# Antibody changes against a Cro/CI family transcriptional regulator

The antibody Fv covered a largely nonpolar surface of helices and adjoining loops on its target, a Cro/CI family transcriptional regulator.

Target sequence: MGLLEYIRPMTSEQLEAFAFGCGTTPGQIKQVAYGRRASAELAIRIDIASGAAVTCEDIRPDVDWGYLRNSNDSNKAA

Starting antibody: VH: QVQLVQSGAEVKKPGSSVKVSCKASGGTLDNDYYHWVRQAPGQGLEWIGRIRPYNGNTNYNQKFKGRATITADKSTSTAYMELSSLRSEDTAVYYCARTYWGPVVGLDYWGQGTLVTVSS VL: QIQLTQSPSSLSASVGDRVTITCSASSSMTVIYWYQQKPGKAPKAWIYYAKVPSSGVPSRFSGSGSGTDYTLTISSLQPEDFATYYCQQFYRGTATFGGGTKVEIK

Backbone model:
């Protein structure tokens, strides 16, 4: 699900709460929803705060999240 | 308003399995996750796992991986949790809970709970 | 896996007292939620994102904290606040509950 679709039905109070959960402002969330590039950290916080309804892959498809996840060998499959 | 109605209480012998159902009304499956949480008598809340019915994706508490199986039937708006190889320590109230899509993510809607008693 | 440590495990207080419950997370990437549970009932979502109260939560309840240390405060305890309070984190598709804090009214 895209970030814009996720936030579109929110009131300003709901958006403020979500932005707080992401560690940012409502303005920054809106800018990212309309295409501004988020940091990898913000992408992770959006993923967490949305309960993975909007994933870090959705926000930053250019980041090799698979590489970062597979650097921990406890879950390596091959 | 979303309502979650769970199946009735069960008494099971050690080594058997139990499957608890959770039927949702008043909501959709598109952005909703079903969670399963248990509470042993006099004890705290213990998260078992979740499912996203849209795509069948599951996540489990590592403690229950291998014994718990969470499934969903989109056509009936029903989630299921099956726990195998039951022991007396599995005696608990089993809750289903649902996240609310939107600005606030948490376990907003809870079923009434299903008591599962494991005794010989 | 993230662990949550709640303190105290139980407390007794008088009506009108200020009550503070703490929750410590093993990782600063955690988003903390609070739940209220009364005996024989399912839990209720109470505080979201550490500080945002759910609809209908009385104003005497507030949440605070960041990083690894979070608190739930009841500014003036009322008889209806007798309950067990749980913190809960959500991270990478998994959830963990704290051990709970039972609040009893003297």

All structures and binding outcomes were computed, not measured. Numbering runs sequentially along each chain, and the parent sequence means the best design so far.

## Trial 1

Relative to the starting sequence, heavy-chain Y33F with light-chain V52F was predicted to bind far better. Losing its hydroxyl, heavy-chain 33 traded a hydrogen bond to the target A52 backbone for packing against A53. Light-chain F52 kept target A17 and reached F20, plausibly burying more nonpolar surface. Both changes were carried forward.

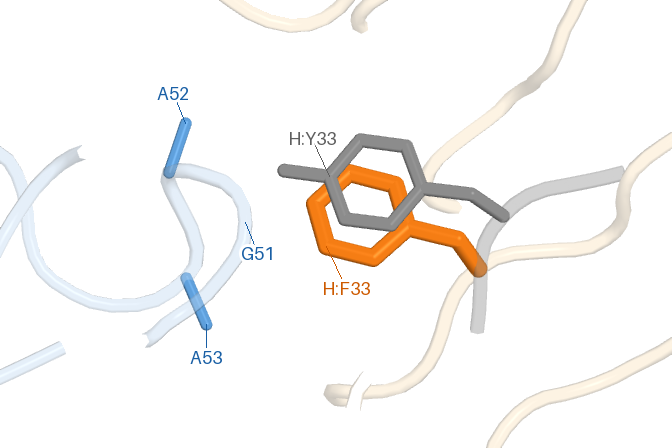
Heavy-chain Y33F beside target G51, A52 and A53, with the old side chain gray, the new orange and target residues blue. Throughout, dashed lines are the polar contacts of just the one model drawn; the text counts only contacts that most of the models share.

## Trial 2

Per the model, binding after heavy-chain G102L and V105P moved upward from the parent sequence. Leucine replaced glycine's backbone hydrogen bond to target Y6 with packing against P9 and M10, suggesting a patch suited to aliphatic bulk. Proline retained valine's contact with target S50, and light-chain R92 met target R69. Both changes were kept.

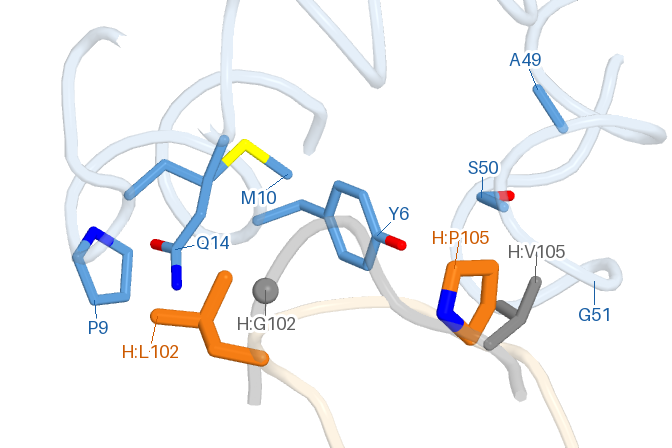
Heavy-chain G102L and V105P with target Y6, P9, M10 and S50.

## Trial 3

Under light-chain Y33F and Y49V, predicted interaction was disfavoured, so the parent sequence stayed. Light-chain Y49 had covered target A17, F18, G21 and A49 and hydrogen-bonded to the A49 backbone; valine reached only F20. That loss probably outweighed light-chain 33 losing its faint contact with target A49.

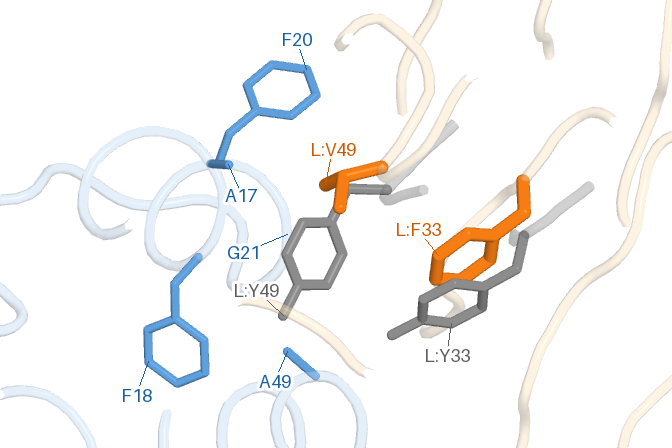
Light-chain Y49V and Y33F with target A17, F18, F20, G21 and A49.

## Trial 4

Introduced into the parent sequence, light-chain M29K, V31D and Y49V produced a large loss in predicted binding and were dropped. The tyrosine's contacts vanished again, along with methionine's packing against target I44 and R45 and light-chain V31's against target I48. Placing charges beside these isoleucines may have added a desolvation cost.

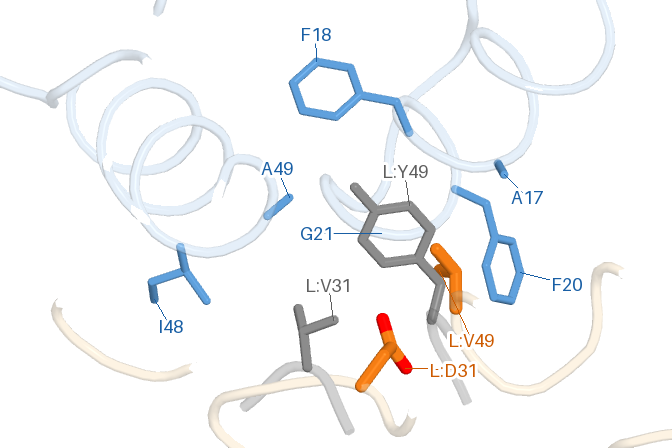
Light-chain Y49V and V31D with target F18, F20, G21, I48 and A49.

## Trial 5

The light-chain K51F and R92Q variant was a weaker predicted binder than the parent sequence and was discarded. Phenylalanine lay against target F20, as lysine had. Glutamine removed a positive charge near target R69 but also most of the packing there. The contacts did not reveal which change hurt.

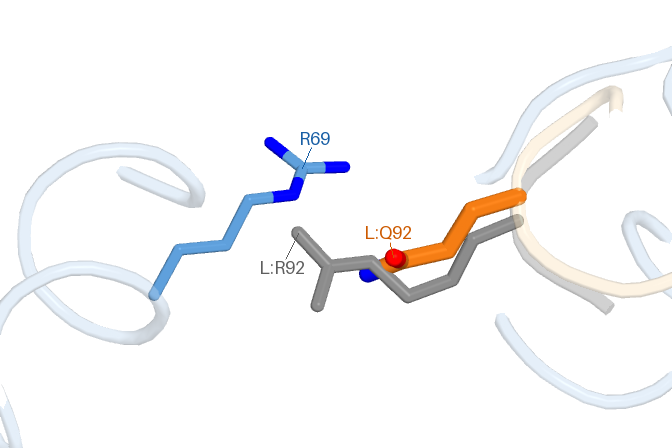
Light-chain R92Q beside target R69.

## Trial 6

Heavy-chain P103N with light-chain V31T was expected to come out about level with the parent sequence, which was retained. Asparagine hydrogen-bonded to target Q14 where proline had packed, while threonine loosened valine's contact with target I48. A new hydrogen bond often gains little because it replaces bonds to water.

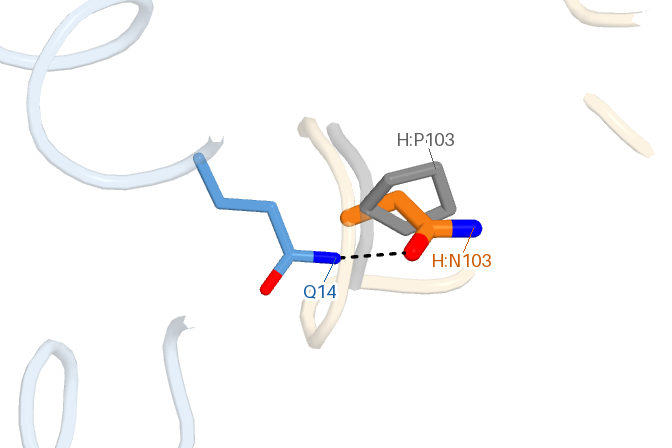
Heavy-chain P103N beside target Q14.

## Trial 7

Relative to the parent sequence, heavy-chain W101F with light-chain M29F and R92S was predicted to bind about the same. Heavy-chain 101 lost target M1 and Y6, light-chain 29 added target E41, and serine withdrew from target R69. Gains and losses may have cancelled; nothing was kept.

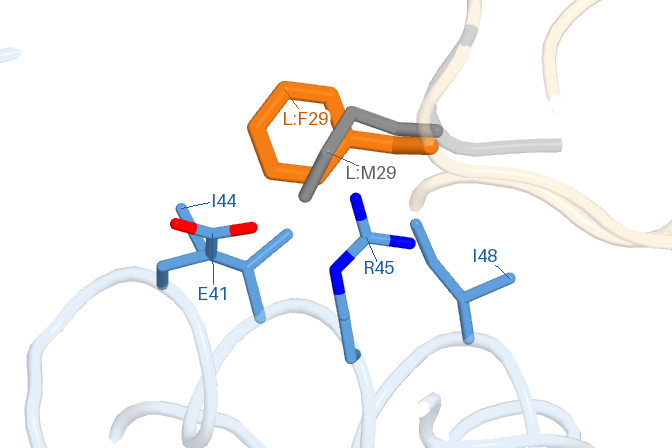
Light-chain M29F with target E41, I44, R45 and I48.

## Trial 8

Modelled binding after light-chain K51R and P53L moved neither clearly up nor down, leaving the parent sequence in place. Arginine, long and cationic like lysine, preserved the contact with target F20. Neither residue at light-chain 53 steadily engaged the target.

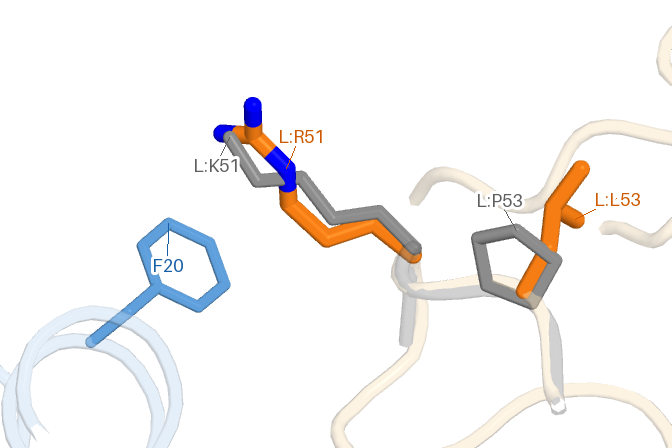
Light-chain K51R and P53L with target F20.

## Trial 9

Under heavy-chain N31K and V104G with light-chain R92S, predicted interaction was favoured, and all three joined the parent sequence. Lysine lost asparagine's contact with target M1, and serine removed a like charge near target R69, although that change had also featured in the neutral trial 7.

The added contacts lay elsewhere: heavy-chain L102 reached target Y6, heavy-chain P103 reached target F18, and light-chain M29 reached target E41. Glycine, itself without steady contact, may have let the heavy-chain CDR3 loop settle closer.

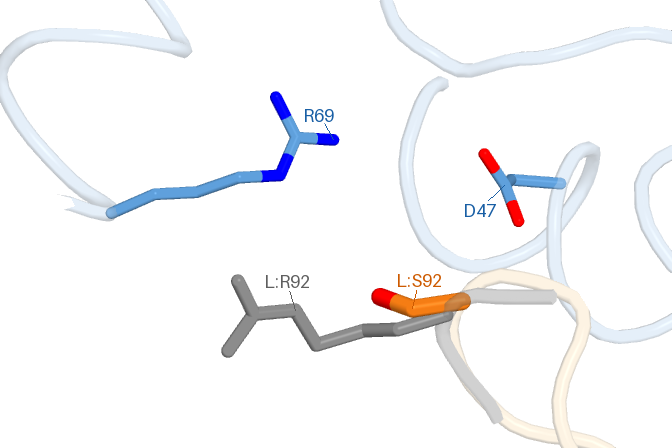
Light-chain R92S with target D47 and R69.

## Trial 10

Introduced into the new parent sequence, heavy-chain L102V and light-chain K51L produced a large loss in computed binding and were rejected. The shorter valine kept target P9 but lost Y6 and M10, and heavy-chain W101 also released target Y6. Light-chain 51 still met target F20, making the heavy-chain change the likelier cause.

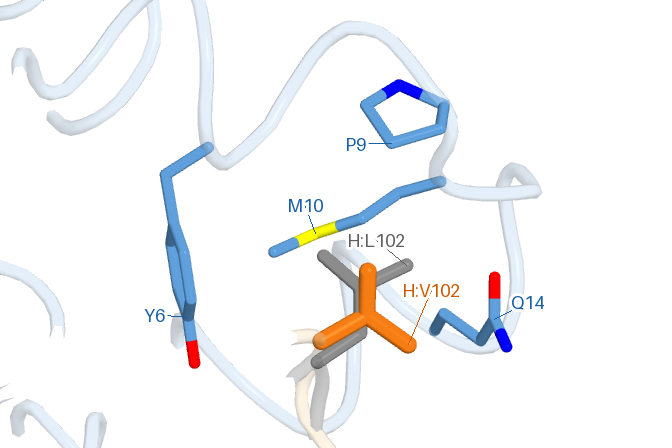
Heavy-chain L102V with target Y6, P9, M10 and Q14.

## Trial 11

The heavy-chain W101V and light-chain T30L variant was a weaker predicted binder, so the parent sequence stood. Tryptophan had covered target M1, Y6 and P9; valine offered only a backbone hydrogen bond to Q14. Neighbouring heavy-chain L102 lost its packing too, which a new salt bridge from heavy-chain K31 to target E5 apparently could not offset. Light-chain 30 remained out of steady contact.

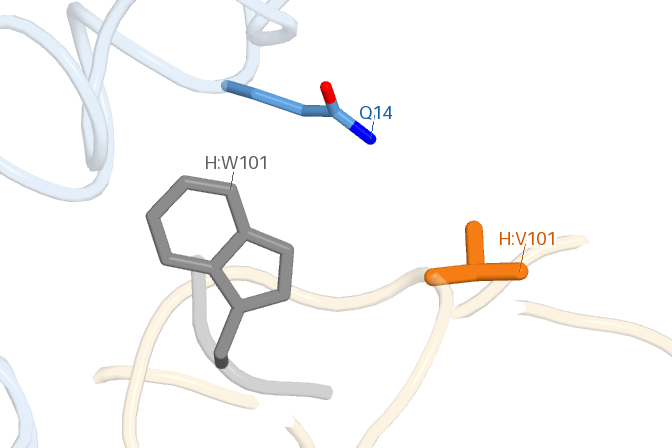
Heavy-chain W101V near target Q14, with the old binder laid onto the new pose.

## Trial 12

Heavy-chain G106F and D108S with light-chain T30L were expected to fall behind the parent sequence and were set aside. None of these positions held the target before or after. The cost seemed indirect, as heavy-chain P103 lost target M10 and F18, and light-chain M29 lost target E41.

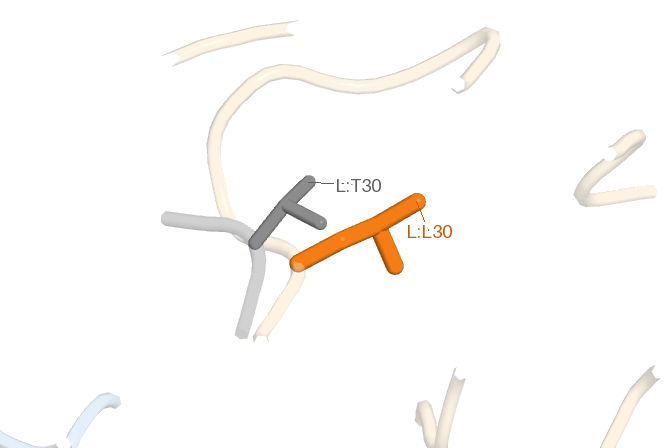
Light-chain T30L, with no target residue close enough to draw.

## Trial 13

Relative to the parent sequence, heavy-chain Y100L with light-chain T30L and S54D was predicted to bind worse and was not kept. Heavy-chain 100 stopped grazing target Q14, light-chain L30 brushed target I48, and light-chain 54 stayed clear. Losses elsewhere may have mattered more: heavy-chain P103 left target Y6, and light-chain M29 left target E41.

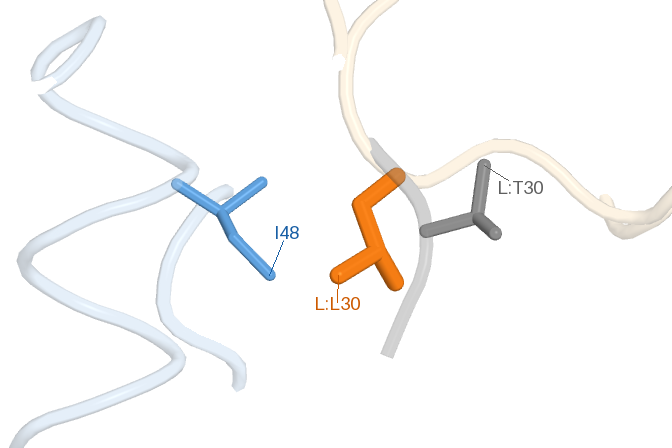
Light-chain T30L beside target I48.

## Trial 14

Per the model, binding after light-chain T30L and A50T moved downward, and the parent sequence remained. Leucine gained target R45, while light-chain 50 still made no steady contact. However, light-chain M29 lost target E41 and I44, and light-chain V31 lost target I48, suggesting that the added bulk displaced useful neighbours.

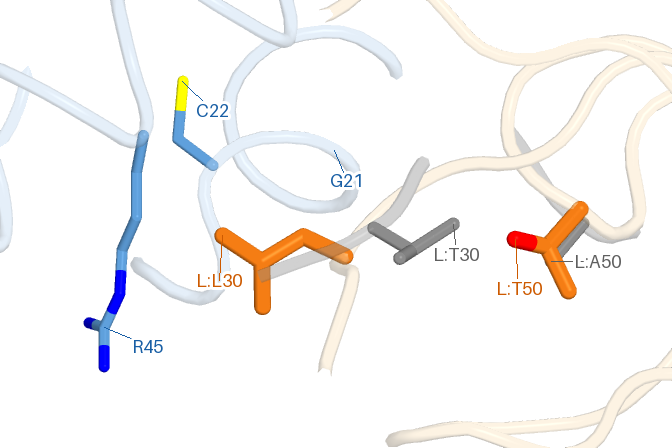
Light-chain T30L and A50T with target G21, C22 and R45.

## Trial 15

The heavy-chain P53F and W101V variant was predicted to be roughly equivalent to the parent sequence and was not adopted. Heavy-chain 53 stayed off the target, and valine gave up tryptophan's contacts, merely grazing target Q14. Here heavy-chain L102 kept target P9 and M10, and heavy-chain P105 gained target S50 and G51, perhaps compensating.

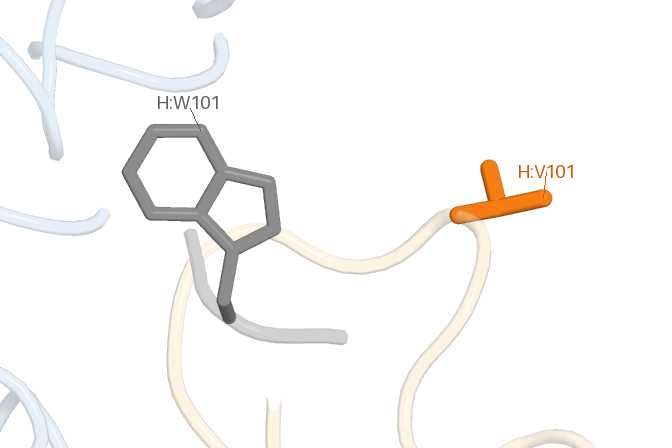
Heavy-chain W101V, with the old binder laid onto the new pose and no target residue close enough to draw.

## Trial 16

Heavy-chain W101V with light-chain F90Y and Y91I was expected to come out behind the parent sequence and was dropped. Light-chain Y90 picked up target I48 as light-chain 91 released it. Valine made a backbone hydrogen bond to target Q14, while heavy-chain L102 lost target Y6, P9 and M10, a probable cost shared with trial 11.

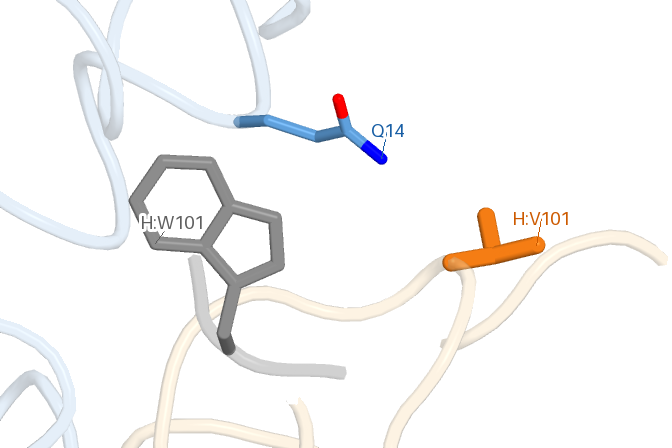
Heavy-chain W101V near target Q14, with the old binder laid onto the new pose.

## What the predictions favoured

The best design came from trial 9 and was predicted to bind far better than the start. It carried heavy-chain N31K, Y33F, G102L, V104G and V105P, plus light-chain V52F and R92S.

Final sequence: VH: QVQLVQSGAEVKKPGSSVKVSCKASGGTLDKDFYHWVRQAPGQGLEWIGRIRPYNGNTNYNQKFKGRATITADKSTSTAYMELSSLRSEDTAVYYCARTYWLPGPGLDYWGQGTLVTVSS VL: QIQLTQSPSSLSASVGDRVTITCSASSSMTVIYWYQQKPGKAPKAWIYYAKFPSSGVPSRFSGSGSGTDYTLTISSLQPEDFATYYCQQFYSGTATFGGGTKVEIK

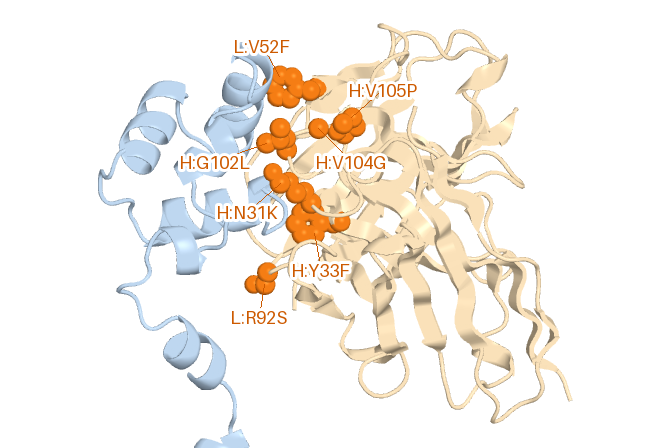
The final complex, with the target pale blue, the binder pale orange and side chains differing from the start as orange spheres.

Because no change was tried alone, individual preferences remained inferences. The predictions favoured nonpolar coverage of target M1, Y6, P9, M10 and F18 by heavy-chain W101, L102 and P103. Leucine's reach seemed especially valuable, whereas tryptophan was sometimes replaceable. They also favoured aromatic light-chain Y49 and F52 across target A17 to G21, and hydrophobic light-chain M29 and V31 against target I44 and I48. Light-chain 51 fared best as lysine or arginine. Target G51 to A53 was met by the rings of heavy-chain F33 and light-chain F90, with heavy-chain R50 hydrogen-bonding to its backbone.

The predictions disfavoured variants with valine at light-chain 49 or heavy-chain 102, charges at light-chain 29 and 31, or leucine at light-chain 30. New polar contacts brought no predicted gain where established nonpolar packing was lost.